Designing a nanobody against a DUF3052 protein

The target is a DUF3052 domain-containing protein from Actinomycetota, possibly a single domain of it.

Target sequence: MSVISKLQIKPGQSVVVLGKPDDVQLEIEAAGDAAAADAVLAFVTTSGDLLGTDAQAALAAARRDALAWVAYPKGGKLGTDLNRDTLAAALSERGVRPVRQVAIDDTWSALRFRPGD

Starting nanobody: EVQLVESGGGLVQPGGSLRLSCAASGFTLRFYIMSWVRQAPGKGLEWIGRIELDGSTAYNPSLKSLVTISRDNSKNTLYLQMNSLRAEDTATYYCAKHDDDDGDGGGITNIDYWGQGTTVTVSS

The two are predicted to dock like this:
């Protein structure tokens, strides 16, 4: 299954990708305004990055129930202090809830968030 | 350290019901896809079902009328309710923690930790 299909992105939907490292290859023609996008995929490396504008854009997308994904390094790679538990817990305190995780590649996983209960 | 400890197995009469528990430690259960899997004596592994991060469940179609998966997040515990048990339900029952999804749906793929199992025997 392709990464686009795993991210539940359908043909014709607008996608904004934020903070993506150059060495991550996505089959996505990303463009547009994060506030209006059907899907937002924000790459974060550390817990400090969750305070930045890229993470905030993903949270805003989650709150309007767009396709909101936050990608993070798995297995402690890239010096991350994040894992699934800490990322999910941190964003759950900010009005969203985790609903799905997928692997993007050998280094990155992504969690999908929807509005909190 | 990740641990999964199943309990609640034992001898039960045909037609009976049983609830199995899986106490999880070393991770936050509700942030992972969790499955129940069973193995009857001399048979292969049979996937029973899973619970997703959002609490939604999916079941093996052949078993879905007999089983219910639930969890208690405050106790970090997964449950399997089984009803109308028959002799063919005799098996060792395992709970299992998934690492990531594989994008292909349910089953026993992407399991990184298994419990030791609890044995259910359905007999008169």
């Amino acid at each position: 299954m392709s990464v686009i299909s795993k991210l539940q992105i359908k043909p014709g939907q607008s996608v904004v990708v934020l903070g993506k490292p150059d060495d991550v290859q996505l089959e996505i023609e990303a463009a547009g305004d994060a506030a209006a996008a059907d899907a937002v995929l924000a790459f974060v490396t550390t817990s400090g990055d969750l305070l930045g504008t890229d993470a905030q854009a993903a949270l805003a997308a989650a709150r309007r129930d767009a396709l909101a994904w936050v990608a993070y390094p798995k297995g402690g790679k890239l010096g991350t202090d994040l894992n699934r538990d800490t990322l999910a817990a941190a964003l759950s305190e900010r009005g969203v809830r985790p609903v799905r995780q997928v692997a993007i590649d050998d280094t990155w996983s992504a969690l999908r968030f929807r509005p909190g209960d | 350290e990740v641990q999964l400890v199943e309990s609640g197995g034992g001898l039960v009469q045909p037609g009976g019901s049983l609830r199995l528990s899986c106490a999880a430690s070393g991770f936050t259960l509700r942030f992972y896809i969790m499955s129940w899997v069973r193995q009857a004596p001399g048979k292969g592994l049979e996937w029973i079902g899973r619970i997703e991060l959002d609490g939604s469940t999916a079941y093996n179609p052949s078993l879905k009328s007999l089983v219910t998966i639930s969890r208690d997040n405050s106790k970090n515990t997964l449950y399997l309710q089984m009803n109308s048990l028959r002799a063919e339900d005799t098996a060792t029952y395992y709970c299992a923690k998934h690492d990531d999804d594989d994008g292909d749906g349910g089953g026993i793929t992407n399991i990184d930790y298994w419990g030791q199992g609890t044995t259910v025997t359905v007999s008169s």

The site on the target spans helical residues K6, R84, D85, A88, A89 and S92, strand residues R97 to A103 and S109, and loop residues M1 and K74. All effects on binding, like the structures themselves, are computed rather than measured.

Numbering is sequential along each chain, with no antibody scheme. Residues belong to the nanobody unless marked as the target's. Each variant is built on and compared with the template, the best design so far.

Problem. In CDR1, T28 hydrogen-bonds to target D85. In CDR2, D54 rests against target V99. In CDR3, D100 forms salt bridges with target K74 and R84 and also contacts target A103 and S109. What does T28D/D54R/D100T do?

Solution. Predicted binding is greatly reduced, and no reliable complex emerges. Placing an acid beside target D85 and removing the charge at position 100 are both plausible costs, but they cannot be separated here.

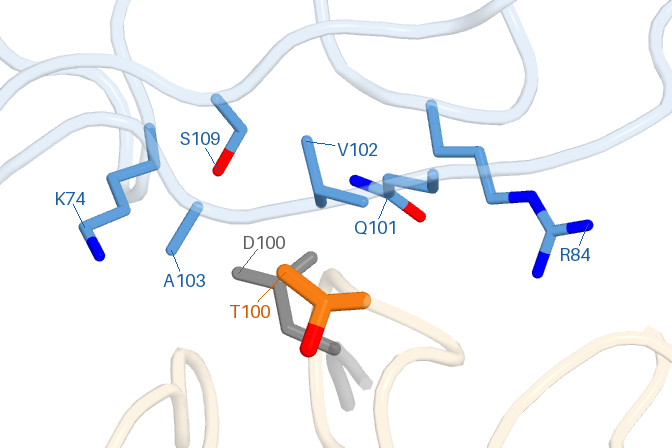
D100T is shown with the old side chain gray, the new one orange, and target residues including K74, R84 and S109 blue. Only one of the repeated predictions is pictured each time, with dashes for its possible hydrogen bonds; the description keeps to bonds found in a majority of the models.

Problem. Y32 lies against target R84 and D85 and hydrogen-bonds to the latter. D101 touches target V102, while D102 has no regular partner. How does Y32F/D101N/D102I fare?

Solution. The calculation strongly disfavors it and cannot place the nanobody with confidence. Losing the tyrosine hydroxyl may matter, as may losing two acids near a site rich in basic residues.

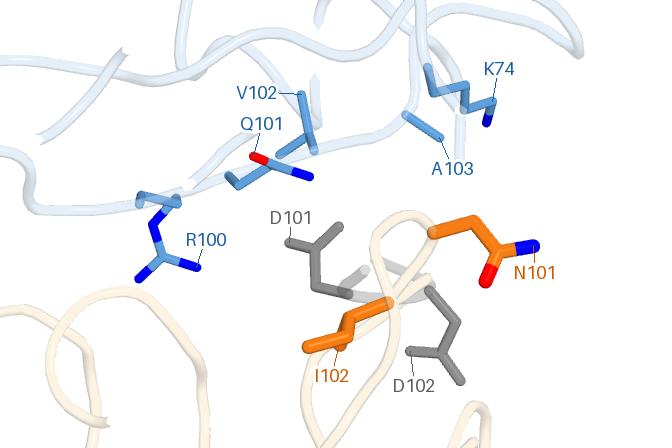
D101N/D102I is overlaid on the earlier pose, near target R100, Q101 and V102.

Problem. L53 in CDR2 nestles against target P98, V99 and R100. What follows from L53F?

Solution. Predicted binding is reduced, and the binding mode is uncertain. The patch offers nonpolar contact, but a rigid aromatic ring may be too bulky for it.

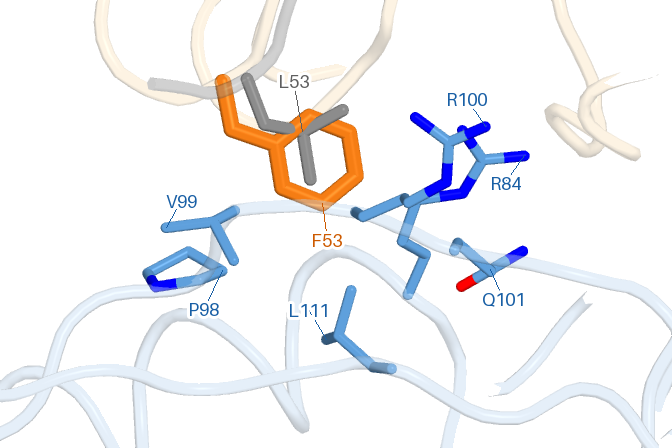
L53F is shown beside target P98, V99 and R100.

Problem. What about L53I, which changes the branching of the leucine facing target P98, V99 and R100?

Solution. Predicted binding is improved, and L53I enters the template. Isoleucine keeps the same partners, while D99 gains a salt bridge to target R84 and the D101 backbone hydrogen-bonds to that of target Q101. Branching nearer the main chain may seat the nanobody in a way that suits CDR3.

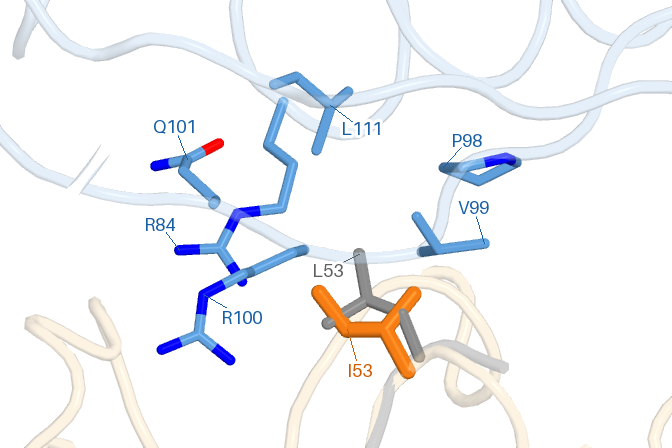
L53I is shown beside target P98, V99 and R100.

Problem. Y32 leans on target R84 and D85, with a hydrogen bond to the aspartate. What happens when Y32W enlarges the ring?

Solution. The variant is disfavored by the calculation. Tryptophan keeps the hydrogen bond but packs only against target R84. Although D104 reaches target M1, the D99 salt bridge disappears, suggesting that the larger ring disturbs the arrangement around the arginine.

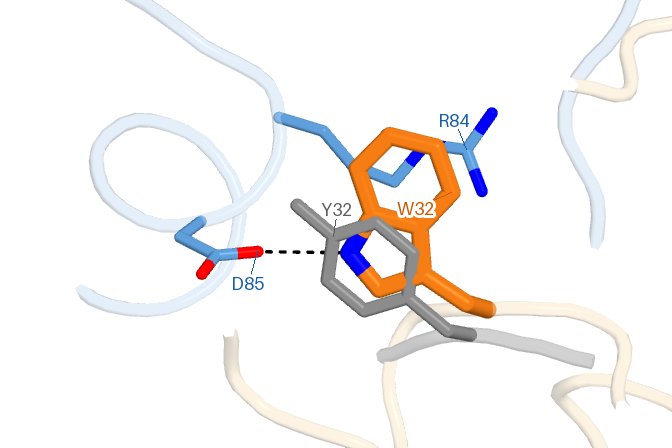
Y32W appears with target R84 and D85.

Problem. In this template, D100 forms a salt bridge with target R84 and a hydrogen bond with target Q101. What is the effect of D100Y?

Solution. Predicted binding falls sharply, with no dependable geometry. This single mutation suggests that a carboxylate suits these basic and polar neighbors much better than a large neutral ring.

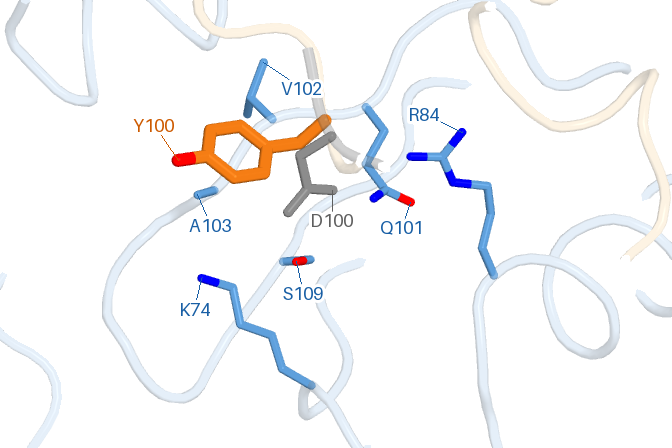
D100Y appears with target K74, R84 and Q101.

Problem. F31 covers target D85, A88, A89 and P98, and its backbone bonds to target R84. D100 pairs with that arginine, and D102 now with target K6. How does F31I/D100L/D102M compare?

Solution. It is heavily disfavored, and the model settles on no clear complex. Leucine and methionine cannot form salt bridges, and isoleucine lacks the ring's broad face, so several losses may add up.

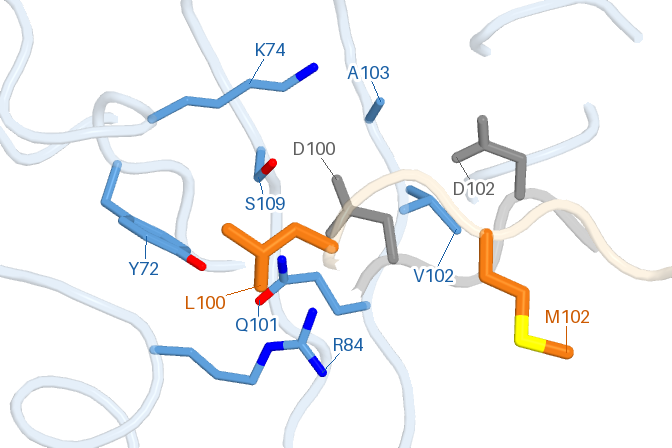
D100L/D102M is overlaid on the earlier pose, near target K74, R84 and Q101.

Problem. Y32 contacts target R84 and D85, D100 target R84 and Q101, and D102 target K6. What comes of Y32N/D100Y/D102Y?

Solution. Predicted binding is reduced. N32 hydrogen-bonds to target R84 and D85, Y100 lies against target K74, and Y102 finds no lasting partner. T28 and F31 lose contacts with target D85, and D99 loses its salt bridge. The missing charge pairs probably hurt, though it is unclear why the penalty is milder than for D100Y alone.

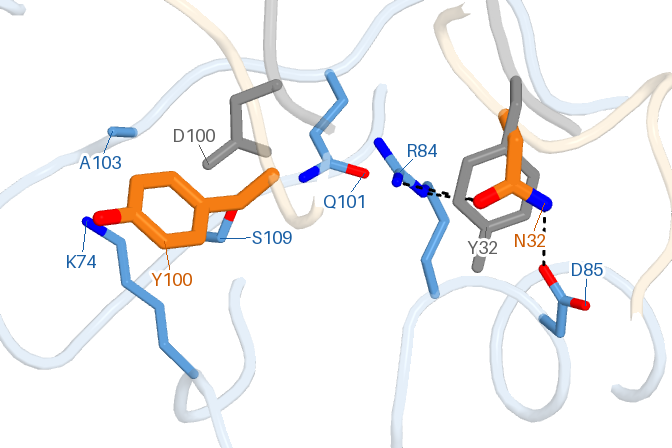
Y32N/D100Y is drawn with target K74, R84 and D85.

Problem. D54 is an acid resting on the nonpolar target V99. What would you expect from D54Y?

Solution. The calculation strongly disfavors it and gives no trustworthy arrangement. A hydrophobic neighbor does not guarantee room for a ring, and this position may need a short side chain.

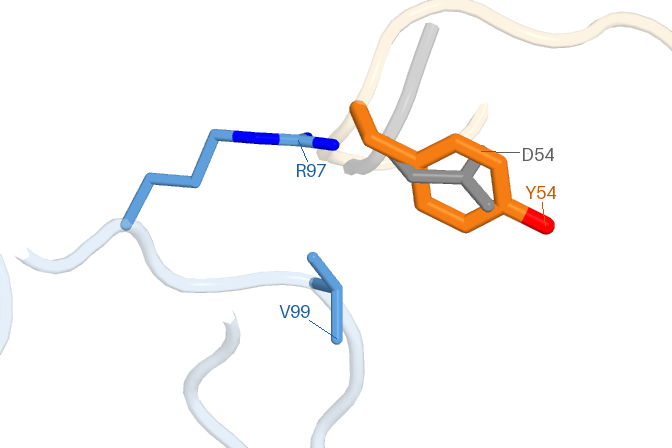
D54Y is drawn with target R97 and V99.

Problem. The F31 ring spans target D85, A88, A89 and P98. How does F31R fare?

Solution. Predicted binding is much reduced, and the nanobody's placement is doubtful. Arginine could in principle pair with target D85, but the rest of this patch is nonpolar and probably accommodates a charge poorly.

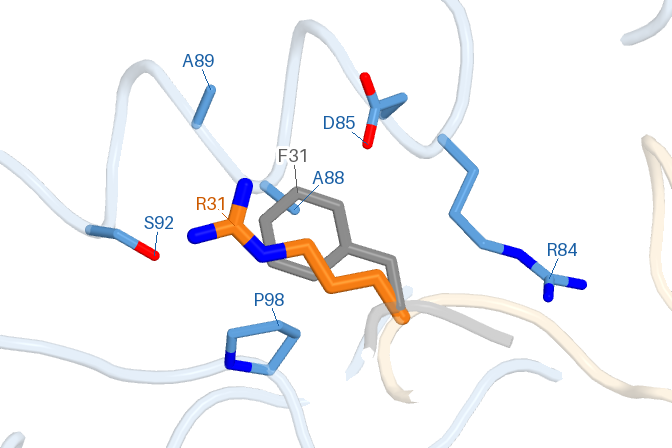
F31R is shown against target D85, A88, A89 and P98.

Problem. T28 and Y32 both hydrogen-bond to target D85, and G103 grazes target R100. What does T28K/Y32R/G103W do?

Solution. It is strongly disfavored, without a convincing complex. The new positive charges may be repelled by target R84, and replacing glycine may restrict the shapes CDR3 can adopt.

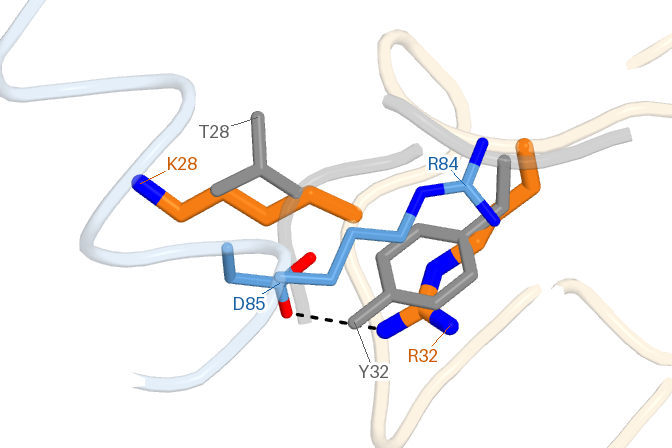
T28K/Y32R is shown near target R84 and D85.

Problem. With T28 bonded to target D85, F31 over the patch around target A88, and G103 just brushing target R100, what happens in T28R/F31M/G103N?

Solution. Predicted binding drops steeply, leaving no reliable contacts to inspect. Long, flexible side chains may be poor substitutes for a compact hydrogen-bonding residue and a flat ring.

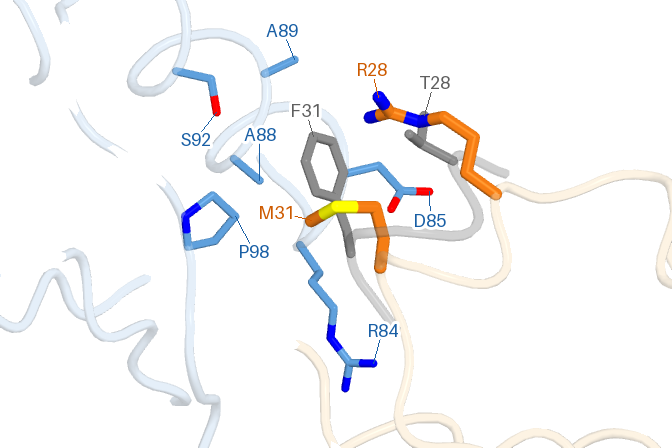
T28R/F31M appears with target D85, A88 and P98.

Problem. Y32 touches both the positive target R84 and the negative target D85. What is the net effect of Y32D?

Solution. Predicted binding is essentially unchanged, and the template keeps tyrosine. D32 gains a salt bridge to target R84 but sits near the like charge of target D85. Elsewhere, F31 and I53 gain packing, T28 and F31 lose earlier contacts, and the positive K97 approaches target R84. Gains and losses apparently cancel.

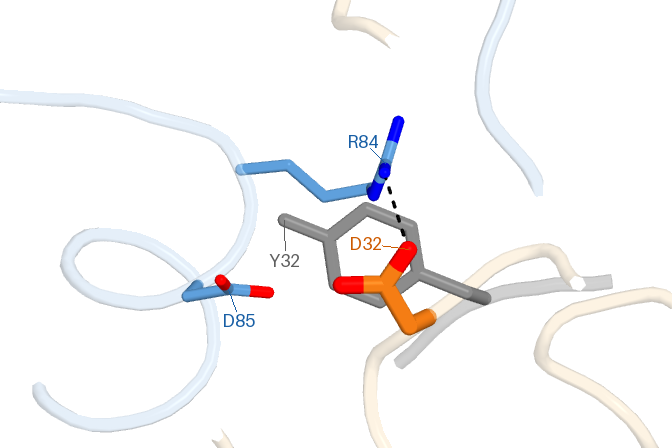
Y32D appears with target R84 and D85.

Problem. Y32 meets target R84 and D85, I53 meets target P98 to R100, and the D101 backbone bonds to target Q101. How does Y32R/I53Q/D101L compare?

Solution. The calculation disfavors it by a wide margin and leaves the pose unresolved. An arginine beside target R84, a polar amide on a nonpolar patch and a lost CDR3 acid could each contribute.

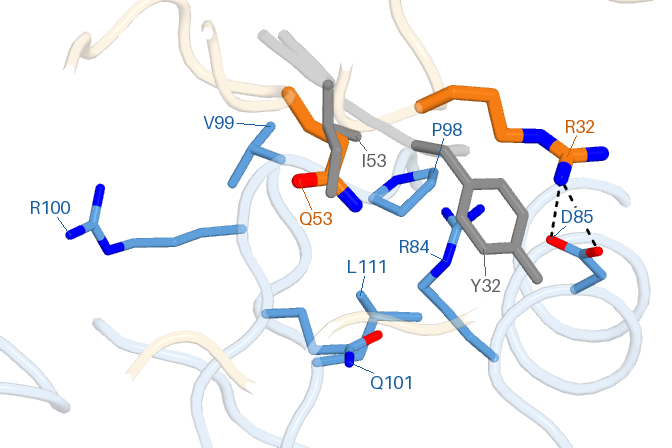
Y32R/I53Q is drawn with target R84, D85, P98 and V99.

Problem. R30 skims target S92, Y32 hydrogen-bonds to target D85, and D102 pairs with target K6. What follows from R30E/Y32F/D102N?

Solution. Predicted binding is greatly reduced, with no credible docked structure. Both variants containing Y32F fare badly, but both also replace D102, so the hydroxyl cannot be singled out.

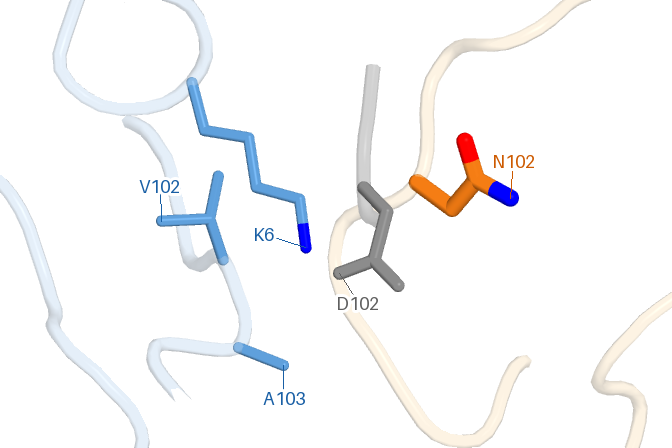
D102N is overlaid on the earlier pose, near target K6, V102 and A103.

Problem. F31 covers target D85, A88, A89 and P98, D54 touches target V99, and D100 engages target R84 and Q101. What do you expect of F31W/D54S/D100E?

Solution. It is strongly disfavored by the calculation. Yet W31 lies against target R84, D85, A88 and P98, S54 still touches target V99, and E100 hydrogen-bonds to target Q101, S109 and the A103 backbone. These contacts do not explain the loss.

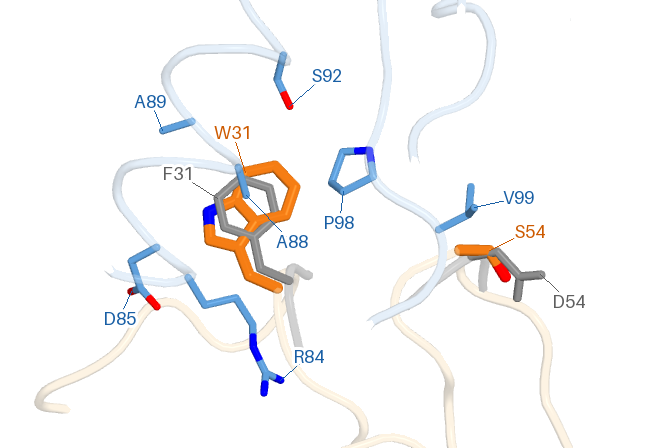
F31W/D54S is shown with target D85, A88, P98 and V99.

Problem. Again F31 covers the patch around target A88 and D100 engages target R84 and Q101, while I108 has no consistent partner. What does F31Y/D100E/I108M do?

Solution. Predicted binding is greatly improved, and all three mutations enter the template. Y31 lies against target R84, D85, A88 and P98, and R30 now reaches that proline too. E100 trades the salt bridge for hydrogen bonds to target Q101, S109 and the A103 backbone, plausibly through its longer reach. M108 makes no lasting contact.

No mutation is isolated here. Since the previous variant also carries E100, its loss more likely involves W31 or S54.

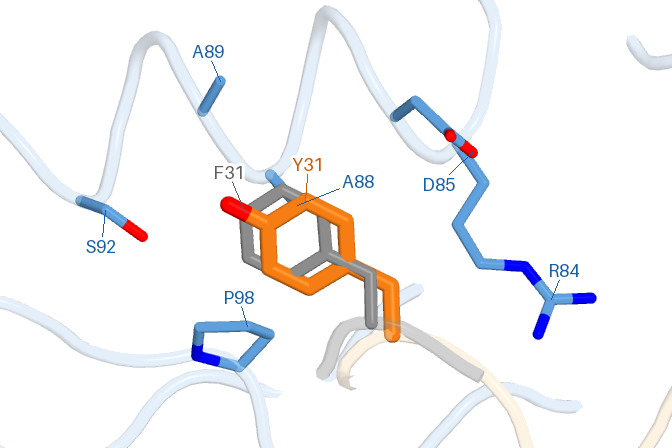
F31Y is shown with target R84, D85, A88 and P98.

Problem. I33 has no regular partner, I53 rests on target P98, V99 and R100, and E100 bonds to target Q101, A103 and S109. How does I33F/I53L/E100D fare?

Solution. Predicted binding is reduced, so the template stands. F33 makes only glancing contact, and L53 misses target R100. D100 pairs with target K74 but lacks the bond to the target A103 backbone. Despite some new contacts elsewhere, R30, Y31 and D54 each lose a packing partner. The result fits the earlier preference for isoleucine at 53, though the other mutations may share the cost.

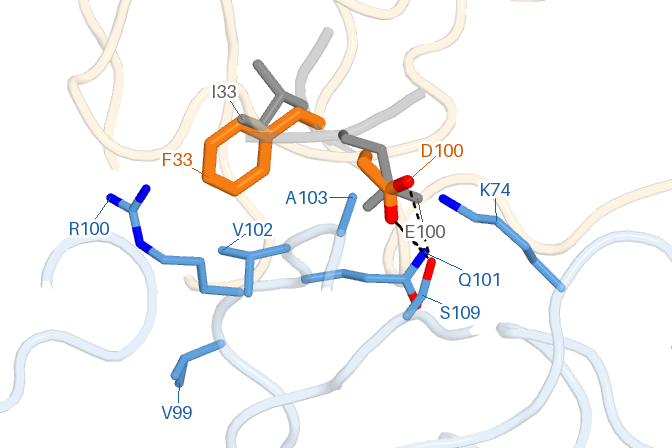
I33F/E100D is drawn with target K74, V99, Q101, A103 and S109.

The best design overall carries F31Y/L53I/D100E/I108M. Its modelled interface is confident, and its predicted binding is greatly improved over the start.

Final nanobody: EVQLVESGGGLVQPGGSLRLSCAASGFTLRYYIMSWVRQAPGKGLEWIGRIEIDGSTAYNPSLKSLVTISRDNSKNTLYLQMNSLRAEDTATYYCAKHDEDDGDGGGMTNIDYWGQGTTVTVSS

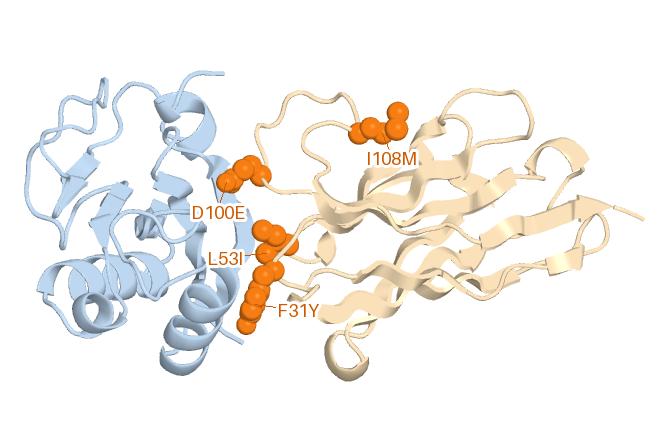
The whole final complex shows the target in pale blue and the nanobody in pale orange, with the mutated side chains as orange spheres.

What, then, does this target want from a binder? Around target R84, D85 and A88, the predictions favor an aromatic residue at 31, tyrosine in the best design, with T28 and Y32 supplying hydrogen bonds and D99 pairing with the arginine. Aspartate is tolerated at 32. Against target P98 to R100, they favor isoleucine at 53 beside the short D54, with R30 also touching the proline. Along the strands, they favor an acidic CDR3, with E100 bonding to target Q101, A103 and S109, and D101 pairing with target R100 and the target Q101 backbone.

The predictions argue against arginine at 31, tryptophan at 32, phenylalanine at 53, and tyrosine at 54 or 100. Less certainly, because the evidence comes from combined mutations, they also disfavor a charge at 28, arginine at 32 and the removal of several CDR3 acids at once.